Changes to a minibinder against a peptidylprolyl isomerase from Emiliania huxleyi

The starting design was a helical minibinder of 81 residues, modelled with its first and fourth helices against a peptidylprolyl isomerase from Emiliania huxleyi. All structures and binding effects described here were computed, not measured.

Target sequence: GLTKRVVRAGTGECPSEGQSVEVHYTGSLADGSVFDSSRSRGKPIDFTLGMGEVIPGWDLGVSSMQVGEAAVLTIPPEFGYGSSGAGPIPPNATLTFEVELVS

Starting binder sequence: QLKLKKEFAREIKIIQAIILYFSAEQLAKILSKEGLKKIKKLYKPHYEYVKKKRKNGNSIIIFYFEAIFKKFEEIEKLLNQ

Predicted starting complex, target first:
Amino acid sequence: GLTKRVVRAGTGECPSEGQSVEVHYTGSLADGSVFDSSRSRGKPIDFTLGMGEVIPGWDLGVSSMQVGEAAVLTIPPEFGYGSSGAGPIPPNATLTFEVELVS
Amino acid sequence: QLKLKKEFAREIKIIQAIILYFSAEQLAKILSKEGLKKIKKLYKPHYEYVKKKRKNGNSIIIFYFEAIFKKFEEIEKLLNQ
Repeated sequence: GLTKRVVRAGTGECPSEGQSVEVHYTGSLADGSVFDSSRSRGKPIDFTLGMGEVIPGWDLGVSSMQVGEAAVLTIPPEFGYGSSGAGPIPPNATLTFEVELVS
Repeated sequence: QLKLKKEFAREIKIIQAIILYFSAEQLAKILSKEGLKKIKKLYKPHYEYVKKKRKNGNSIIIFYFEAIFKKFEEIEKLLNQ
């Protein structure tokens, strides 16, 4: 299922639904290949938490993180891109995201 | 602007999960052309956002909405046959 492994602890409260957050991430497939990274673009992405702007595994996973926390999210397809896939992401893919909640 | 209406966030997230979980063939059995048209209209601002941002790089947001839009196209194709 959906799991989170903390790599570096953050501080303070977790962000609330409706709050804008900034996240650095690197996403990879089961074979270890990287399909996307905000770090290669040089800036985090921002989105409004809990509003369905990102895959469900992210809305759930990031909601459990404190600012400054780094974690690895393992996201099964039902919390990811499902049977559809997306671009470099094949159907029914389990995804690994190294994520950092920047603010 | 990349926001769906806040007051319907739970319902919208459920719709998106259903859209991606089930196949286009399954969804074409429960959606009408009018129903799909109404859902697609909700995503009109997101179509414009994705169109503009795709050329400047990808993101988990872009991938998510492109997956949803691709499913809409697949369902629509089946409904038109």

On the binder's fourth helix, Ile60 sat among the target's aromatic Tyr25, Trp58, Tyr81 and Phe97, while Ile61, Phe63 and Tyr64 covered the surrounding surface. The first helix ran past target Gly50, Met51 and Gly52 and reached Glu78. Each step was made on the best design so far, called the reference, and compared with it.

The first step was I60N. Besides resting among the aromatic rings, binder Ile60 made backbone hydrogen bonds to target Tyr25 and Tyr81. With I60N, the binder was predicted to grip the target about the same, and the reference stayed. The asparagine left target Phe97 but still lay against Tyr25 and Trp58, with hydrogen bonds to Asp36 and Tyr81. These polar contacts may have offset the lost hydrophobic packing.

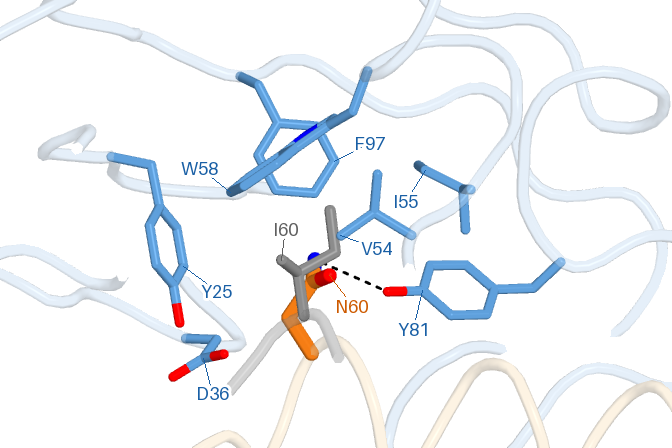
I60N beside target Tyr25, Trp58, Tyr81 and Phe97, with the old side chain gray, the new one orange and target residues blue. In every panel, a dashed line is a polar contact in that particular model; a bond that most other predictions lack is treated as absent in the text.

Next came S59P, on the binder's fourth helix, where the serine only grazed target Tyr25, Asp36 and Arg41. The predicted binding call was a gain, and this design became the reference. The proline settled against target Asp36 and Arg41, and binder Arg54 picked up target Phe47 and Thr48. Proline suits the start of a helix, so it may have stiffened this segment while adding contact surface.

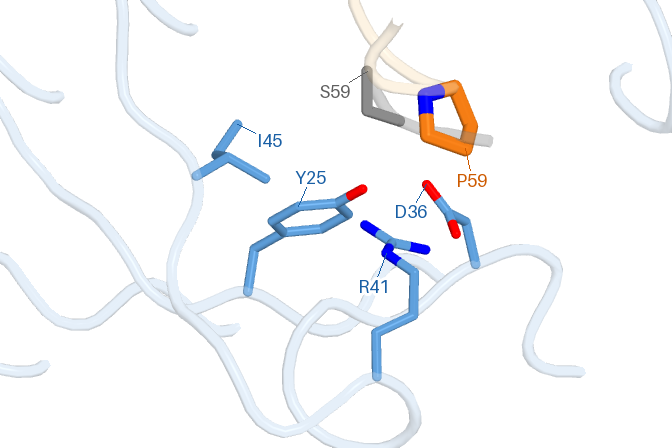
S59P with target Tyr25, Asp36, Arg41 and Ile45.

A9L + Y21F changed the binder's first helix, where Ala9 touched target Met51 and Tyr21 touched target Glu78. With both in place, the modelled binder plausibly bound worse, and the pair was dropped. Each new residue kept its predecessor's partner, so the contacts offered no clear explanation. The tyrosine hydroxyl may have mattered beside an acidic side chain, but Y21F was not tested alone.

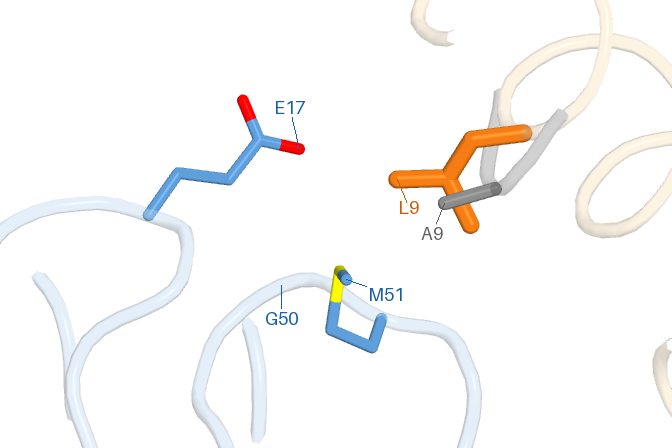
A9L with target Glu17, Gly50 and Met51.

I60N was then tried on the reference carrying Pro59. Here binder Ile60 lay against target Tyr25, Trp58 and Phe97, its backbone bonded to Tyr81. The predicted grip was greatly loosened, and the isoleucine stayed. The asparagine hydrogen-bonded to target Tyr81 but packed only against Trp58, lacking the Tyr25 and Asp36 contacts it had made before. Perhaps the neighboring proline prevented that compensating arrangement. A substitution tolerated in one background could evidently be costly in another.

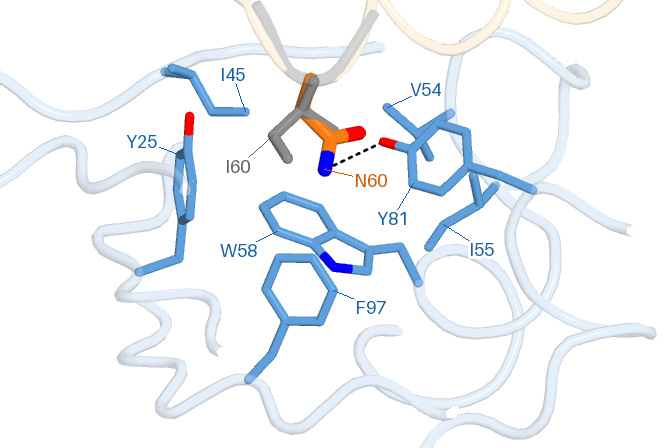
I60N with target Tyr25, Ile55, Trp58, Tyr81 and Phe97.

A9M + L20K replaced the binder alanine next to target Met51 and a leucine that brushed target Gly80 through Ser83. In the model the change seemed to hurt badly, and it was discarded. The methionine still met target Met51, the lysine hardly reached Glu78 and Gly80, and binder Tyr21 lost its contact with Glu78. A charge at position 20 may have unsettled the first helix, although the methionine could have shared the blame.

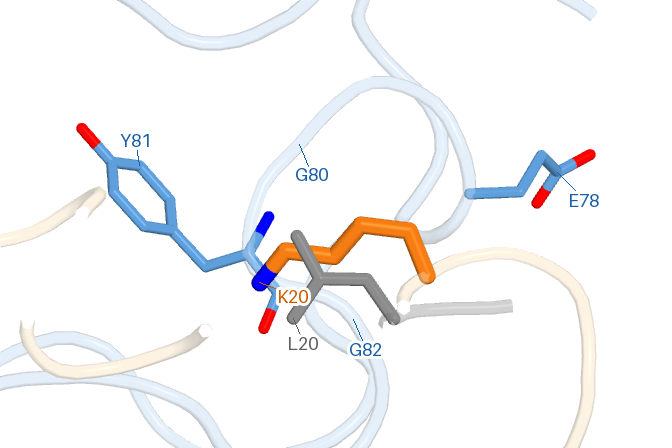
L20K with target Glu78, Gly80, Tyr81 and Gly82.

A9L + N58D combined a change facing target Met51 with one at a binder loop asparagine that rested on target Ile45. The pair appeared neutral for predicted binding and was not kept. Both residues retained those partners. Binder Lys53 gained a salt bridge to target Glu53, while binder Arg54 lost its hydrogen bond to Thr48, possibly an even trade. Leucine seemed tolerable at position 9, which cast some suspicion on Y21F in the earlier pair.

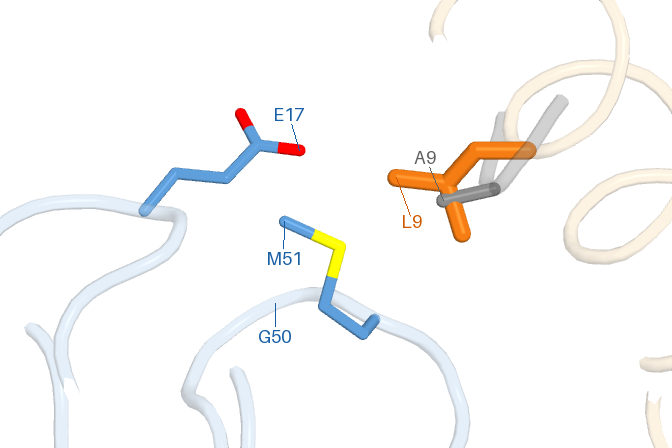
A9L with target Glu17, Gly50 and Met51.

H46F, on the binder's third helix, replaced a histidine that hydrogen-bonded to the backbone of target Gly52. With H46F, the computed grip was about the same, so the histidine remained. The phenylalanine lay against the same glycine. A flat ring on exposed backbone may have been worth about as much as the hydrogen bond.

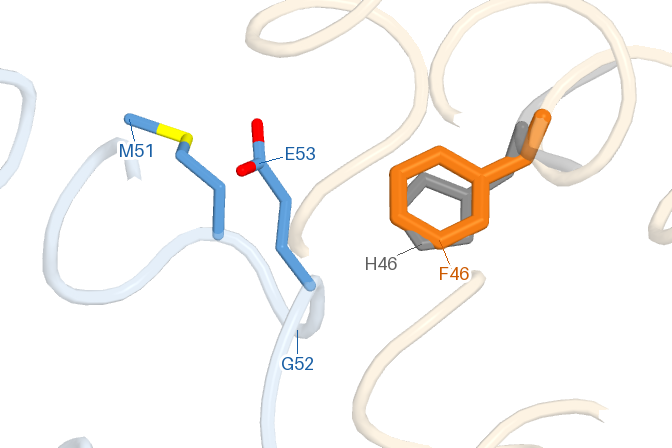
H46F with target Met51, Gly52 and Glu53.

I61L + Y64V altered the binder's fourth helix, where Ile61 contacted target Val54 and Tyr64 spanned Val54, Ile55, Pro56 and Tyr81. The predicted call was a loss, and neither was adopted. The leucine made only glancing contact, and the valine kept target Val54 and Ile55 but fell short of Pro56 and Tyr81. Thinner coverage of this hydrophobic patch was a likely cause, though the two effects could not be separated.

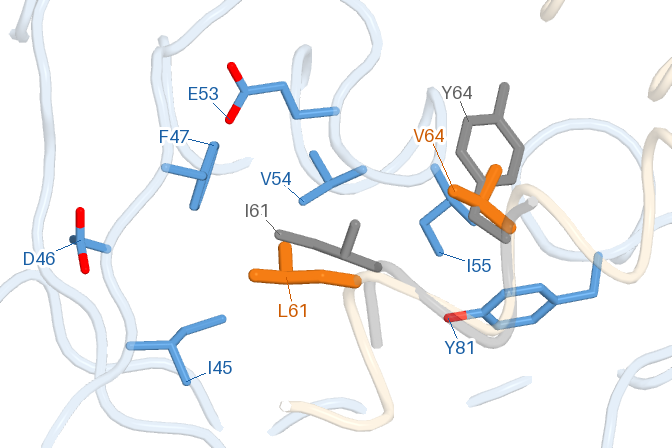
I61L + Y64V with target Ile45, Phe47, Val54, Ile55 and Tyr81.

A9V changed only the binder alanine beside target Met51. With valine in place, the modelled binder plausibly bound the same, and the reference stood. The valine touched the same methionine and nothing else shifted, suggesting a peripheral position where extra hydrophobic bulk earned little.

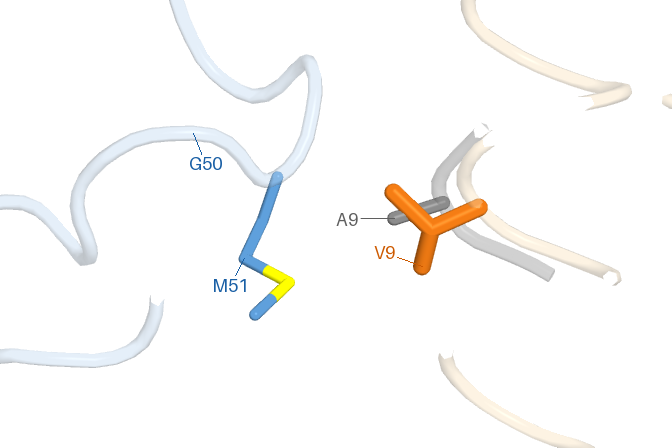
A9V with target Gly50 and Met51.

I61Y + E66T replaced the binder isoleucine on target Val54 and a glutamate that skimmed target Ala86 and Gly87. The expected grip was loosened, and the pair was set aside. The tyrosine kept target Val54 and hydrogen-bonded to the backbone of Asp46, and the threonine met Ala86. However, binder Ile60 lost its backbone bond to target Tyr81. The pair may have won outlying contacts by nudging the helix from its central seat.

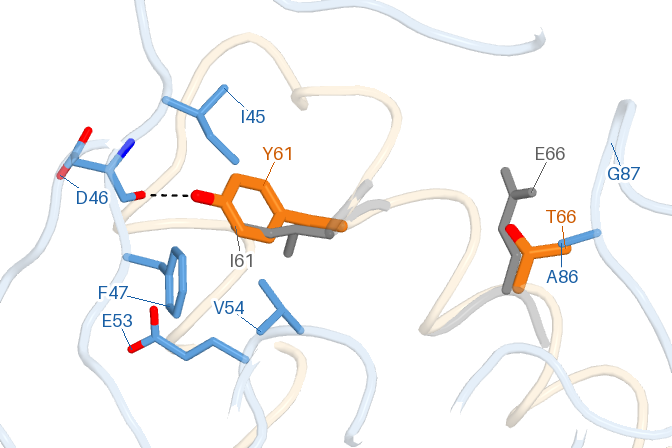
I61Y + E66T with target Asp46, Val54, Ala86 and Gly87.

I60F put a ring where binder Ile60 met target Tyr25, Trp58 and Phe97. The change seemed to hurt predicted binding severely and was rejected. The phenylalanine kept target Trp58 and Phe97 and reached Ile45, Val54 and Ile55, but left Tyr25. Farther along the helix, binder Lys70 and Glu74 both lost target Ser84, as they had with I60N in this background. The pocket probably selected for shape as well as hydrophobicity, with a poor fit shifting the helix.

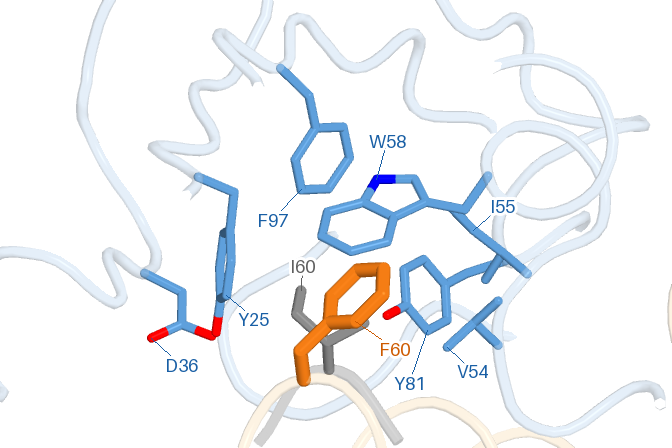
I60F with target Tyr25, Val54, Ile55, Trp58, Tyr81 and Phe97.

L20D changed the binder leucine that lightly touched target Gly80 through Ser83. It appeared to compromise modelled binding heavily, and the leucine stayed. The aspartate sat loosely near target Pro56 and Glu78, and binder Tyr21 again lost Glu78. Repulsion from that glutamate was possible, but the pair containing lysine had also fared badly. A need for an uncharged, hydrophobic side chain would fit both results.

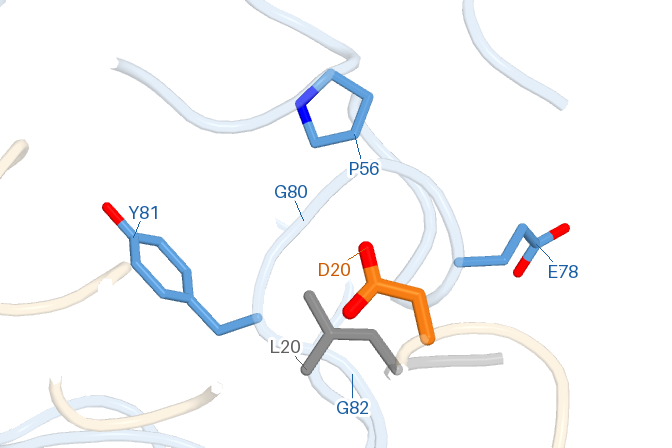
L20D with target Pro56, Glu78, Gly80 and Tyr81.

Q16K + Y21K replaced binder Gln16, which hydrogen-bonded to the backbone of target Gly52, and binder Tyr21, which lay on target Glu78. With these lysines, the binder was predicted to grip far worse, and they were dropped. Lys16 preserved the bond, but Lys21 found no lasting partner, and binder His46 lost its own bond to target Gly52. Losing the tyrosine's packing was a plausible cause, though it was not isolated. An opposite charge nearby did not ensure a salt bridge.

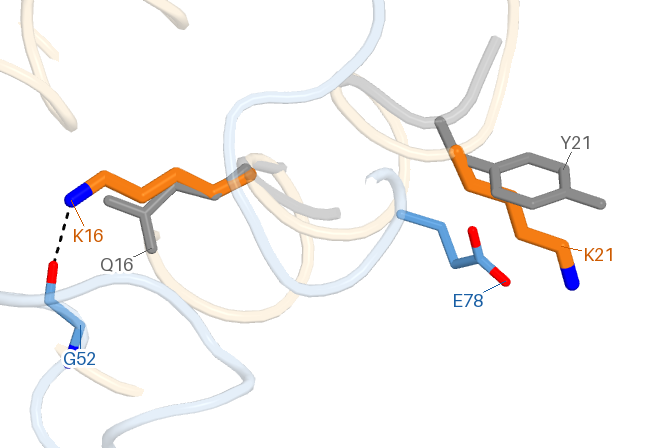
Q16K + Y21K with target Gly52 and Glu78.

A67V enlarged a binder alanine lying against target Tyr81. The computed call was a loss, so the alanine was retained. The valine added target Ala86, but binder Tyr21, Lys70 and Lys71 lost target Glu78, Ser84 and Ser83, respectively. A branched side chain in this close approach probably pushed the helix away from the target's loop.

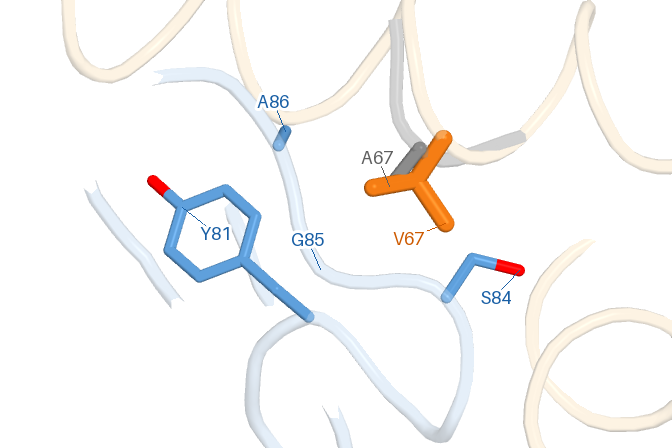
A67V with target Tyr81, Ser84, Gly85 and Ala86.

Y64L + E74K replaced the binder tyrosine spanning target Val54, Ile55, Pro56 and Tyr81, and a glutamate hydrogen-bonded to target Ser84. With both in place, the modelled binder plausibly bound better, and it became the reference. The leucine kept only target Val54 and Ile55, and the lysine had no stable partner. Elsewhere, binder Leu20 met target Tyr81, Glu66 bonded to the backbone of Gly87, and the Ala67 backbone bonded to Ser84. The pair may have let the helix seat closer to that loop, though neither change could take the credit alone. Valine at position 64 had kept the same partners in a losing pair, so those contacts did not explain the gain.

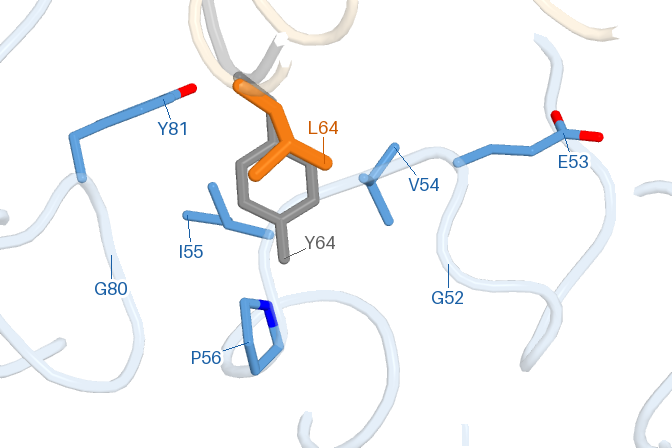
Y64L with target Val54, Ile55, Pro56 and Tyr81.

I12F changed a residue on the binder's first helix that had no persistent target contact. The predicted grip was loosened, and the change was not kept. The phenylalanine found no partner either, although binder Lys13 regained target Met51 and Gln16 regained Gly52. The contacts did not account for this loss.

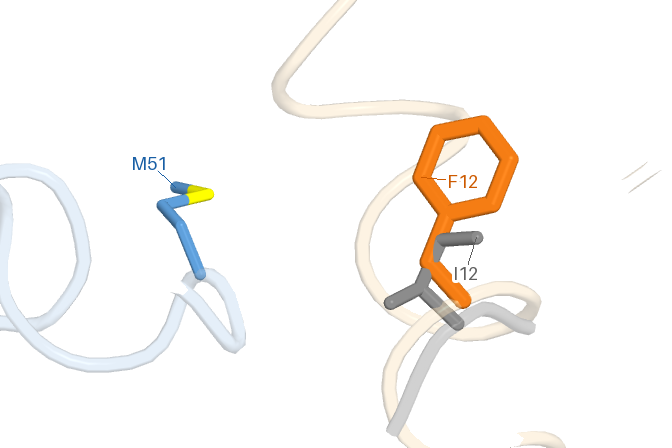
I12F with target Met51.

The best design overall carried S59P + Y64L + E74K. It was predicted to bind far better than the start, with a confidently modelled interface.

Final binder sequence: QLKLKKEFAREIKIIQAIILYFSAEQLAKILSKEGLKKIKKLYKPHYEYVKKKRKNGNPIIIFLFEAIFKKFEKIEKLLNQ

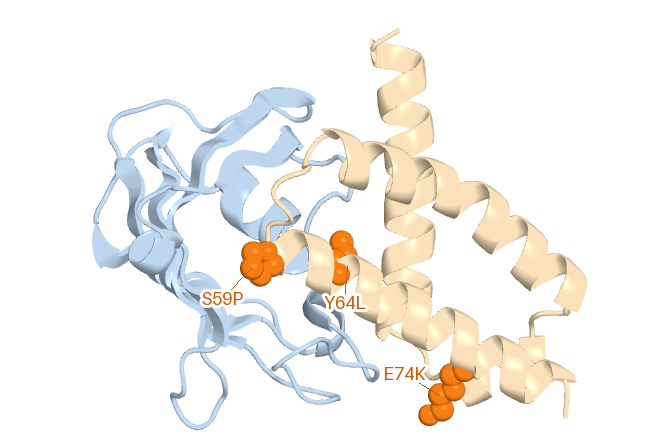
The whole final complex, with the target pale blue, the binder pale orange and the side chains that differ from the start as orange spheres.

The predictions favored an interface centered on the binder's fourth helix, with isoleucine at position 60 among target Tyr25, Trp58 and Phe97 and proline at 59 against Asp36 and Arg41. Around these, the favored binder had Phe63 on target Tyr81 and the loop from Ala86 to Ile89, Leu64 on Val54 and Ile55, and a small Ala67 on Tyr81. Leu64 was supported only together with Lys74, and Phe63 was never varied. Binder Leu20 and Tyr21 held the edge near target Pro56 and Glu78, while binder Lys53 and Arg54 formed salt bridges to target Glu53. Binder positions 9 and 46 allowed some freedom. With Pro59 present, the predictions argued against asparagine or phenylalanine at 60, aspartate at 20, and added bulk at 12 or 67. Less certainly, because the changes came in pairs, they also disfavored lysine at 20 and replacing Tyr21 or Ile61.